The target is a resolvase/invertase-type recombinase catalytic domain-containing protein from Actinomycetota.

Target sequence: MQLRGLAFRAQRRSHRHRQATRKETTVWRVAIYAREAPGRAGQARLDRQVASLAAQVARQPGWCHVATYADQGAGAVRPGLSRMLADARSYFDLVVADGYGRLSPDHRELQALLAQLGGTGVQVVVLRPAAGRRFARLVANLALADLVGAAAR

Starting binder sequence: MTPKEKRAKERIEVEKELVKIADEVFKSGKKPDDEQAERLFDLWDRLEELGAFPQPKGSPNKLILPYKDGVLIIYIDEDGDLVVEYEKE

Predicted structure:
């Protein structure tokens, strides 16, 4: 399918649109989620991942790092993830991770996690979003499911 | 309803209208007219006000929405133009 027939561009009308829009001041309470493989090498990578995420959060105006959750392994028992989900309604507004795969490598589980976070109004930001059209579609569908879940409450 | 939940609900409504306008432009086969362009930017600006783009500094804001059998990808390019791309699977 030709992309030119499937794209368009719009130009801003600077005079008619440029009235000053007063931004609402928003301070994002940010939780970090990190996950690496089990073992000593995995723990070293986890420490670096947490430090890297914390540094990125500290650079962002309006972001306030309030919590850190971490796990080793993607098995059934992930105490950091469980605690993060339990805290989401009350303690933070945003989850930051390196990628969606850190939250879960399984698409069905990822969908359920995003829906649960969305039900509390928590958004998810990943620093390294997956490339490729298939994953982009999955992310878009999961985001809409989150919003529908929040609206239904 | 919490403030987070309220913002999320309003975001959905804005995104639905973005898709509607994009669909109208695609169906016309022409560039968006001035009214459509102004509305697209108003909706984009509203998403920014709602906090729909909590992206790290230096990362461009990008919106990916379900549309037909694929996705719409929406962003502001280097020239400040709002770009809408339909990516069919």

Every structure and every binding effect described here was computed, and none was measured.

The first variant carried two substitutions, E38D in the binder's helix 2 and G70A in its strand 2. Predicted binding of the target by this binder after E38D and G70A improved by a wide margin, and the variant became the new parent. E38 had only grazed the target's R16, whereas D38 formed a salt bridge with the target's R13. Residue 70 stayed lightly against the target's R137 in both versions. Elsewhere, the binder's K4 gained packing on the target's R89 and T120, and packing on R133 passed from E87 to E89. The shorter acid may have suited R13 better, but the two substitutions were not separated.

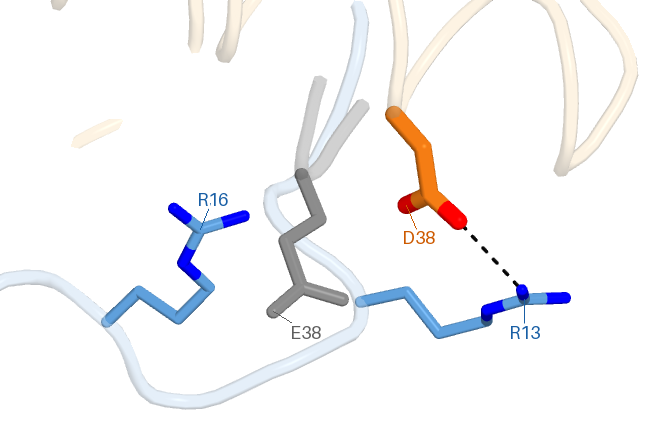
Close-up of E38D, with the old side chain in gray, the new one in orange and the target's R13 and R16 in blue. Each close-up shows one of several predicted models, with close polar atoms joined by dashes; only those that persist from model to model count as bonds in the text.

The next substitution was L40M, in helix 2. Given L40M, the binder was predicted to bind the target no differently, so the parent stayed as it was. Leucine and methionine both packed on the target's F8. The only listed loss was E89's packing on the target's R133. The likely reason for the tie is that both side chains are nonpolar and similar in size.

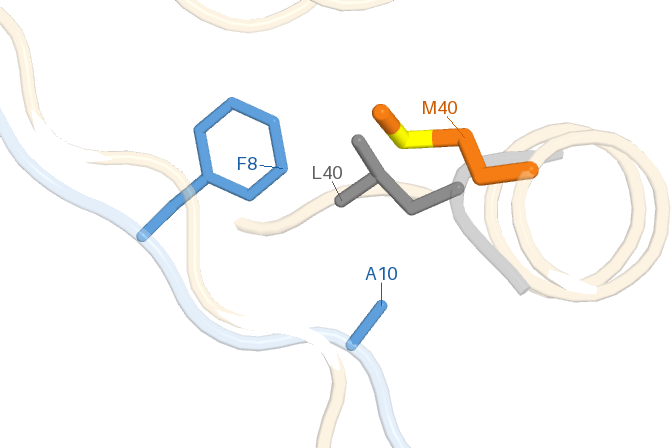
Close-up of L40M beside the target's F8 and A10.

L65F changed a residue in strand 1. The variant was annotated by the modelling as affinity-lowering, and the parent was kept. L65 had no lasting contact with the target, and F65 managed only a light touch on the target's A140. The contacts do not explain the drop; the bulk of the aromatic ring is one possible cause.

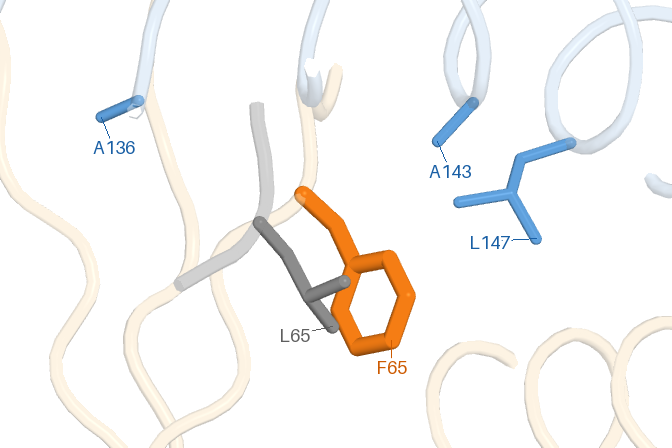
Close-up of L65F with the target's A136, A143 and L147.

Another variant combined L65D with E87R, the latter in strand 3. Its predicted engagement with the target faded severely, and neither substitution was carried forward. Residue 65 had no steady contact before or after. E87 had lightly touched the target's R133, and R87 lost even that. The whole binder also shifted its modelled position, giving up K4's packing on R89, Y86's on L6 and E89's on R133. Placing a positive charge near the positive R133 probably did not help, though the share of each substitution is unknown.

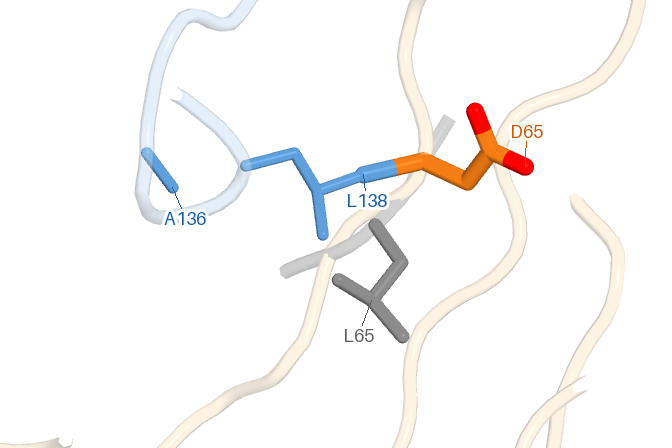
Close-up of L65D with the target's A136 and L138.

I12W and E15K then came together in helix 1. Once both were in the sequence, predicted affinity was higher, and this variant became the parent. I12 had brushed the target's A143, while W12 packed on L147 and A151. E15 had no steady partner, while K15 packed on L147. K4 gained packing on the target's D93 but lost it on R89 and T120, and E89 lost its packing on R133. Residue 12 was nonpolar both before and after, so the reversed charge at 15 might have contributed, but this pair alone could not settle it.

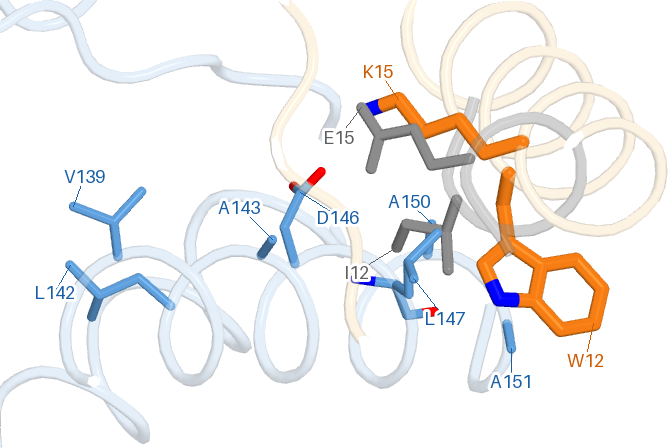
Close-up of I12W and E15K with the target's V139, L142, A143, D146, L147, A150 and A151.

D45Q in helix 2 was tested with P54T in a loop. When the pair was introduced into the parent, predicted binding to the target declined, and the parent was retained. D45 had made a salt bridge with the target's R12; Q45 only skimmed R18 and T21. P54 had packed on the target's W28, L94, Q123 and V125, and T54 kept L94 alone. Packing of P56 on W63 and of Y86 on L3 also vanished. Glutamine carries no charge to pair with R12, a plausible part of the loss.

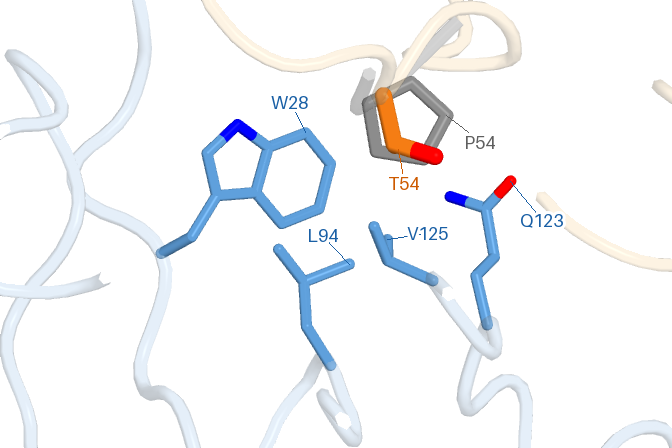
Close-up of P54T with the target's W28, L94, Q123 and V125.

D34E lengthened an acidic side chain in helix 2. Predicted binding of the target by this binder after D34E remained comparable, and the parent did not change. Both acids packed on the target's R13 and formed a salt bridge with it. The preserved negative charge probably accounts for the tie.

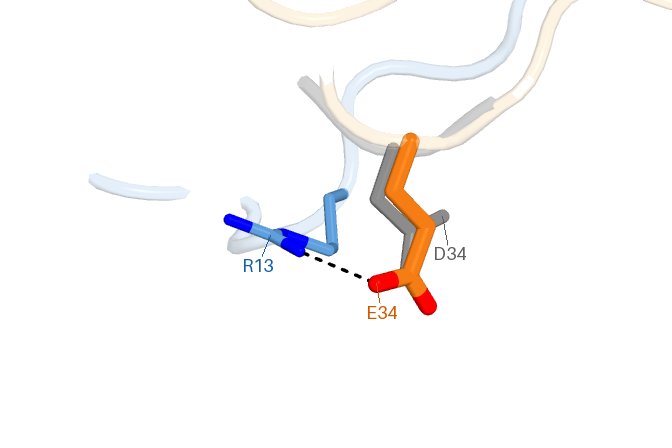
Close-up of D34E with the target's R13.

A52L enlarged a small loop residue. Given A52L, the binder was predicted to bind the target far worse, and the substitution was dropped. Alanine and leucine alike made only slight contact with the target's Q123, so the contacts give no explanation. Crowding by the larger side chain is a possibility, not a finding.

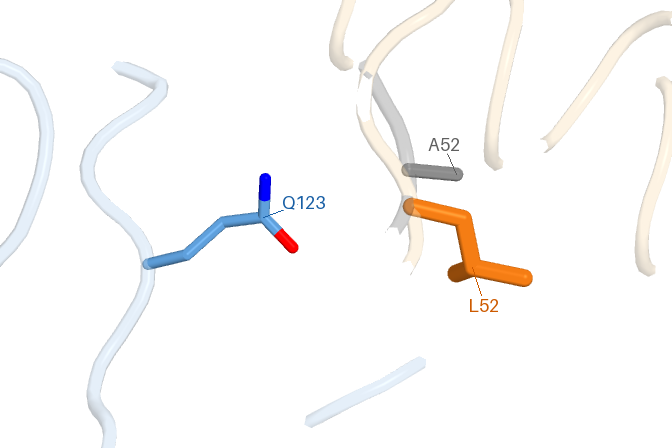
Close-up of A52L with the target's Q123.

K4Q in helix 1 was paired with I64V in strand 1. The variant was annotated as affinity-lowering by prediction, so the parent remained. K4 sat near the like-charged R29 of the target, yet its side chain hydrogen-bonded to the backbone of A88, R89 and F92 and packed on D93 and G121. Q4 hydrogen-bonded to R29 and to the backbone of F92 and T120, keeping only the packing on G121. Residue 64 moved its packing from the target's V139 to A140, and Y86 lost L3. Losing a positive charge beside the negative D93 may have mattered, but I64V could also have contributed.

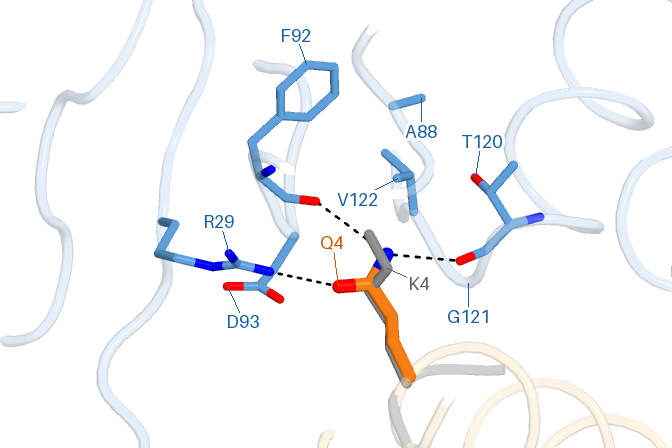
Close-up of K4Q with the target's R29, A88, F92, D93, T120, G121 and V122.

W12V put a much smaller side chain at position 12. The variant's predicted engagement with the target intensified, making it the new parent, with K15 still in place. W12 had packed on the target's L147 and A151; V12 packed on L144 and A145 instead. P56 lost its packing on V125. A compact nonpolar side chain evidently sufficed in the model, so sheer size was probably not what this patch required.

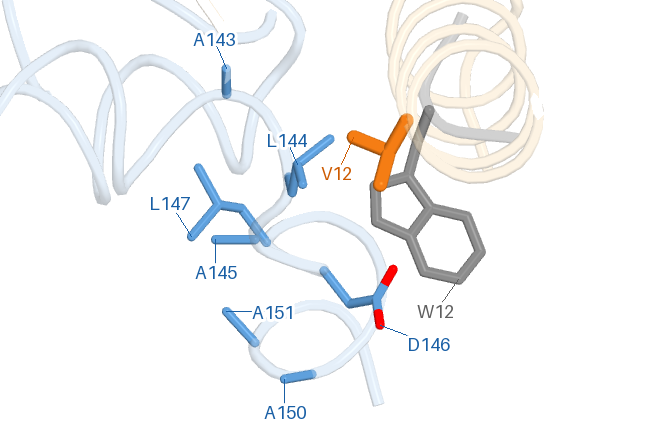
Close-up of W12V with the target's A143, L144, A145, D146, L147, A150 and A151.

Two loop substitutions, P54A and K57R, followed. With both in the sequence, predicted affinity was lower, and the parent stood. A54 kept packing on the target's W28 and L94 but lost Q123 and V125. Residue 57 kept its backbone hydrogen bond to Q60, and R57 added packing on P61. P56 exchanged Q60 for V125, and I64 gained A140. Alanine's smaller surface may explain part of the decline, though K57R was not tested separately.

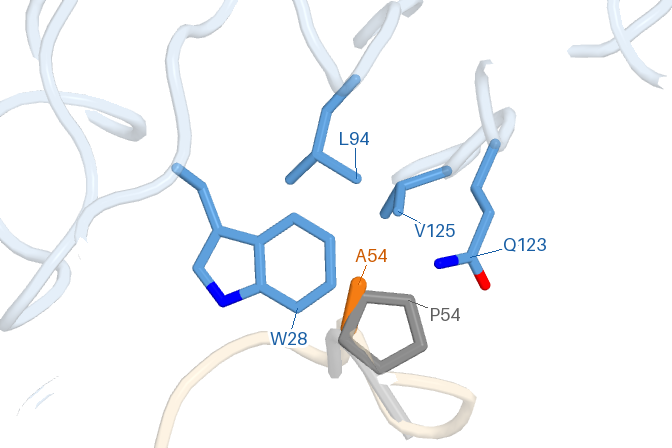
Close-up of P54A with the target's W28, L94, Q123 and V125.

D45N changed position 45 alone. When D45N was introduced into the parent, predicted binding to the target declined, and aspartate was retained. The salt bridge from D45 to the target's R12 disappeared, and N45 found no steady contact. Asparagine is close to aspartate in size but uncharged, so the missing charge is the likeliest reason.

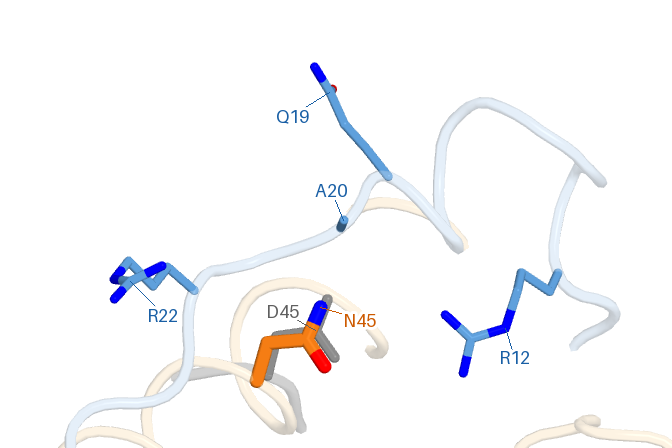
Close-up of D45N with the target's R12, Q19, A20 and R22.

L65F returned, now alongside L82N in strand 3. Predicted binding of the target by this binder after the two substitutions deteriorated, and the parent was unchanged. L65 had lightly touched the target's A143 and L144, while F65 packed on L147. Residue 82 kept its backbone pairing with A10. P32 gained packing on R9, V84 on A7, and E48 a salt bridge with R18, but F26 lost F8. L65F had also scored poorly alone in an earlier parent, so it may have contributed again; the effect of L82N remains unresolved.

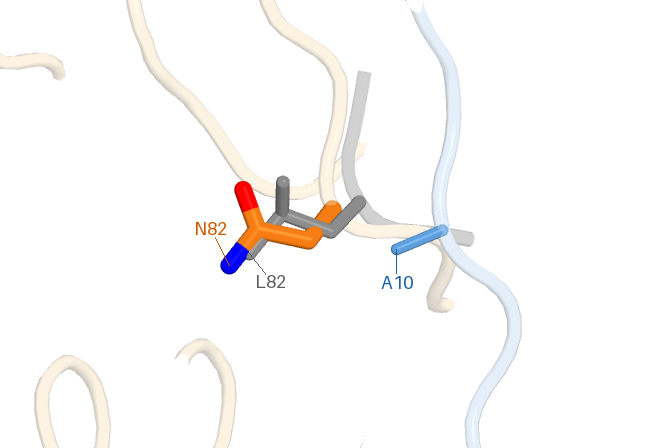
Close-up of L82N with the target's A10.

K9E in helix 1 was combined with D69E in a loop. Given both, the binder was predicted to bind the target worse, and neither was kept. K9 had grazed the target's V148, and E9 grazed A150; residue 69 brushed R137 either way. These faint contacts do not account for the loss. Reversing the charge at position 9 was the larger chemical change, but its effect was not isolated.

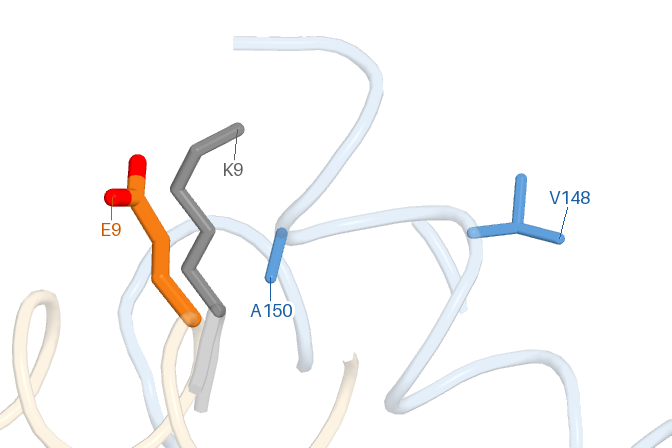
Close-up of K9E with the target's V148 and A150.

L65R and E87G formed the next pair. The variant was annotated as affinity-lowering by prediction, leaving the parent in place. R65 only touched the target's L144 and L147 lightly. E87 had made a salt bridge with R133, while G87 merely brushed L3 and R4. P56 traded Q60 for V125. Glycine has no side chain to replace the lost charge pair, a probable contributor alongside whatever L65R did.

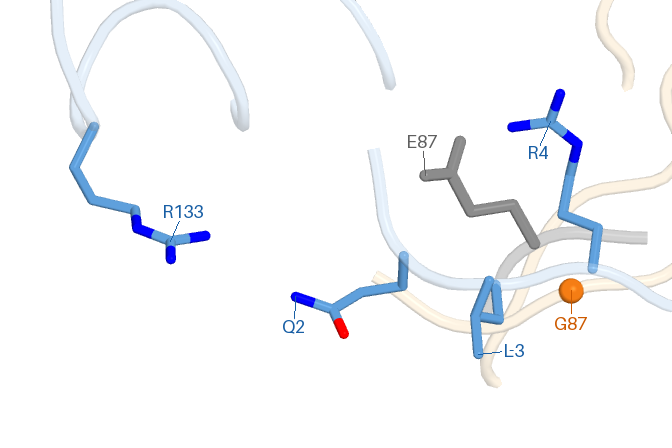
Close-up of E87G with the target's Q2, L3, R4 and R133.

E85P placed a proline in strand 3. The variant's predicted engagement with the target faded, and glutamate stayed. Both residues lightly touched the target's L6 and A7, and P32 gained packing on R9, so the contacts do not reveal the cause. Proline often fits poorly within a strand, which may be relevant here.

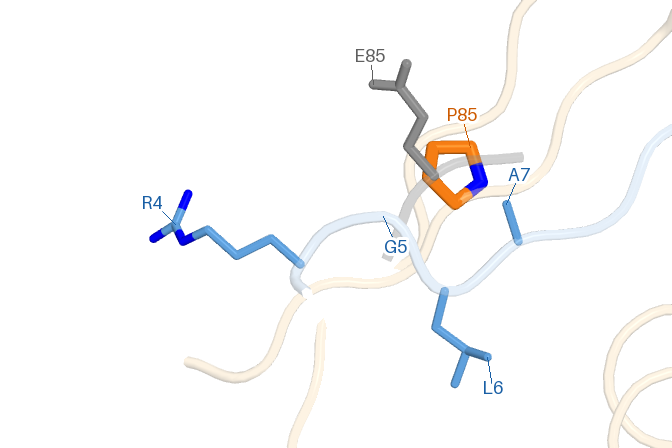
Close-up of E85P with the target's R4, G5, L6 and A7.

K15R exchanged one positive side chain for another in helix 1. With K15R in the sequence, predicted affinity was unchanged, and lysine was kept. K15 had lightly touched the target's A143 and L144, while R15 packed on A143. The binder's K62 also came near the like-charged R4. The shared positive charge probably explains the similarity.

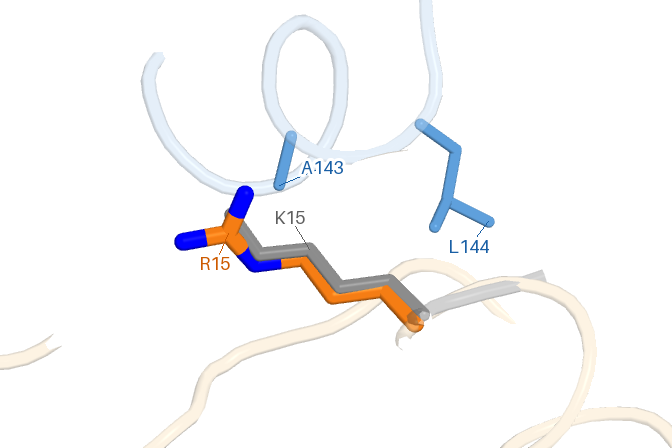
Close-up of K15R with the target's A143 and L144.

E48V in helix 2 was joined by A70Y in strand 2. When both were introduced into the parent, predicted binding to the target held steady, and the parent was kept. Residue 48 stayed lightly against the target's R22. A70's backbone hydrogen bond to R137 was lost, as was K4's packing on D93. In return, K9 gained a salt bridge with D146, K15 packed on A143, and P54 gained a backbone hydrogen bond to W63. These gains and losses may have offset one another.

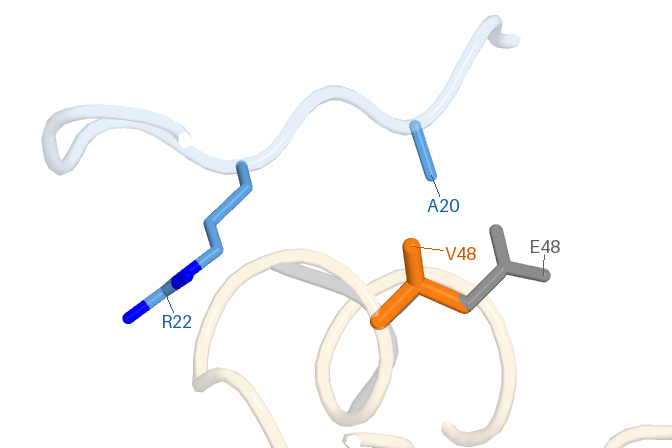
Close-up of E48V with the target's A20 and R22.

The best design overall was therefore the W12V variant, which differed from the start by I12V, E15K, E38D and G70A. It was predicted to bind far better than the starting design.

Final binder sequence: MTPKEKRAKERVEVKKELVKIADEVFKSGKKPDDEQADRLFDLWDRLEELGAFPQPKGSPNKLILPYKDAVLIIYIDEDGDLVVEYEKE

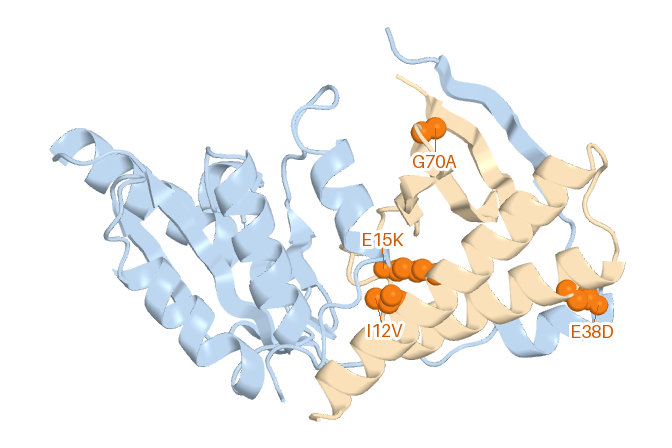
The whole final complex, with the target in pale blue, the binder in pale orange and the side chains that differ from the start shown as orange spheres.

The predictions favored a binder that meets this target's arginines with acids. D45 opposite R12 had the clearest support, since asparagine alone lowered predicted affinity. At 34, either acid served against R13; D38 also reached R13 in the best design. E87 paired with R133, and both of its replacements accompanied losses, though always with a change at 65. K4 was best left as lysine, with the doubt that its only test included I64V.

Nonpolar side chains were favored elsewhere. L40, or methionine in its place, covered F8 together with A22, V25, F26 and V84. V12 suited the patch around L144 and A145, and a positive residue at 15 worked nearby. P54 covered W28, L94, Q123 and V125 best, although both of its replacements were tested in pairs.

The predictions advised against bulk at 52, proline at 85, uncharged residues at 45, and phenylalanine at 65, where aspartate and arginine also appeared only in weaker pairs.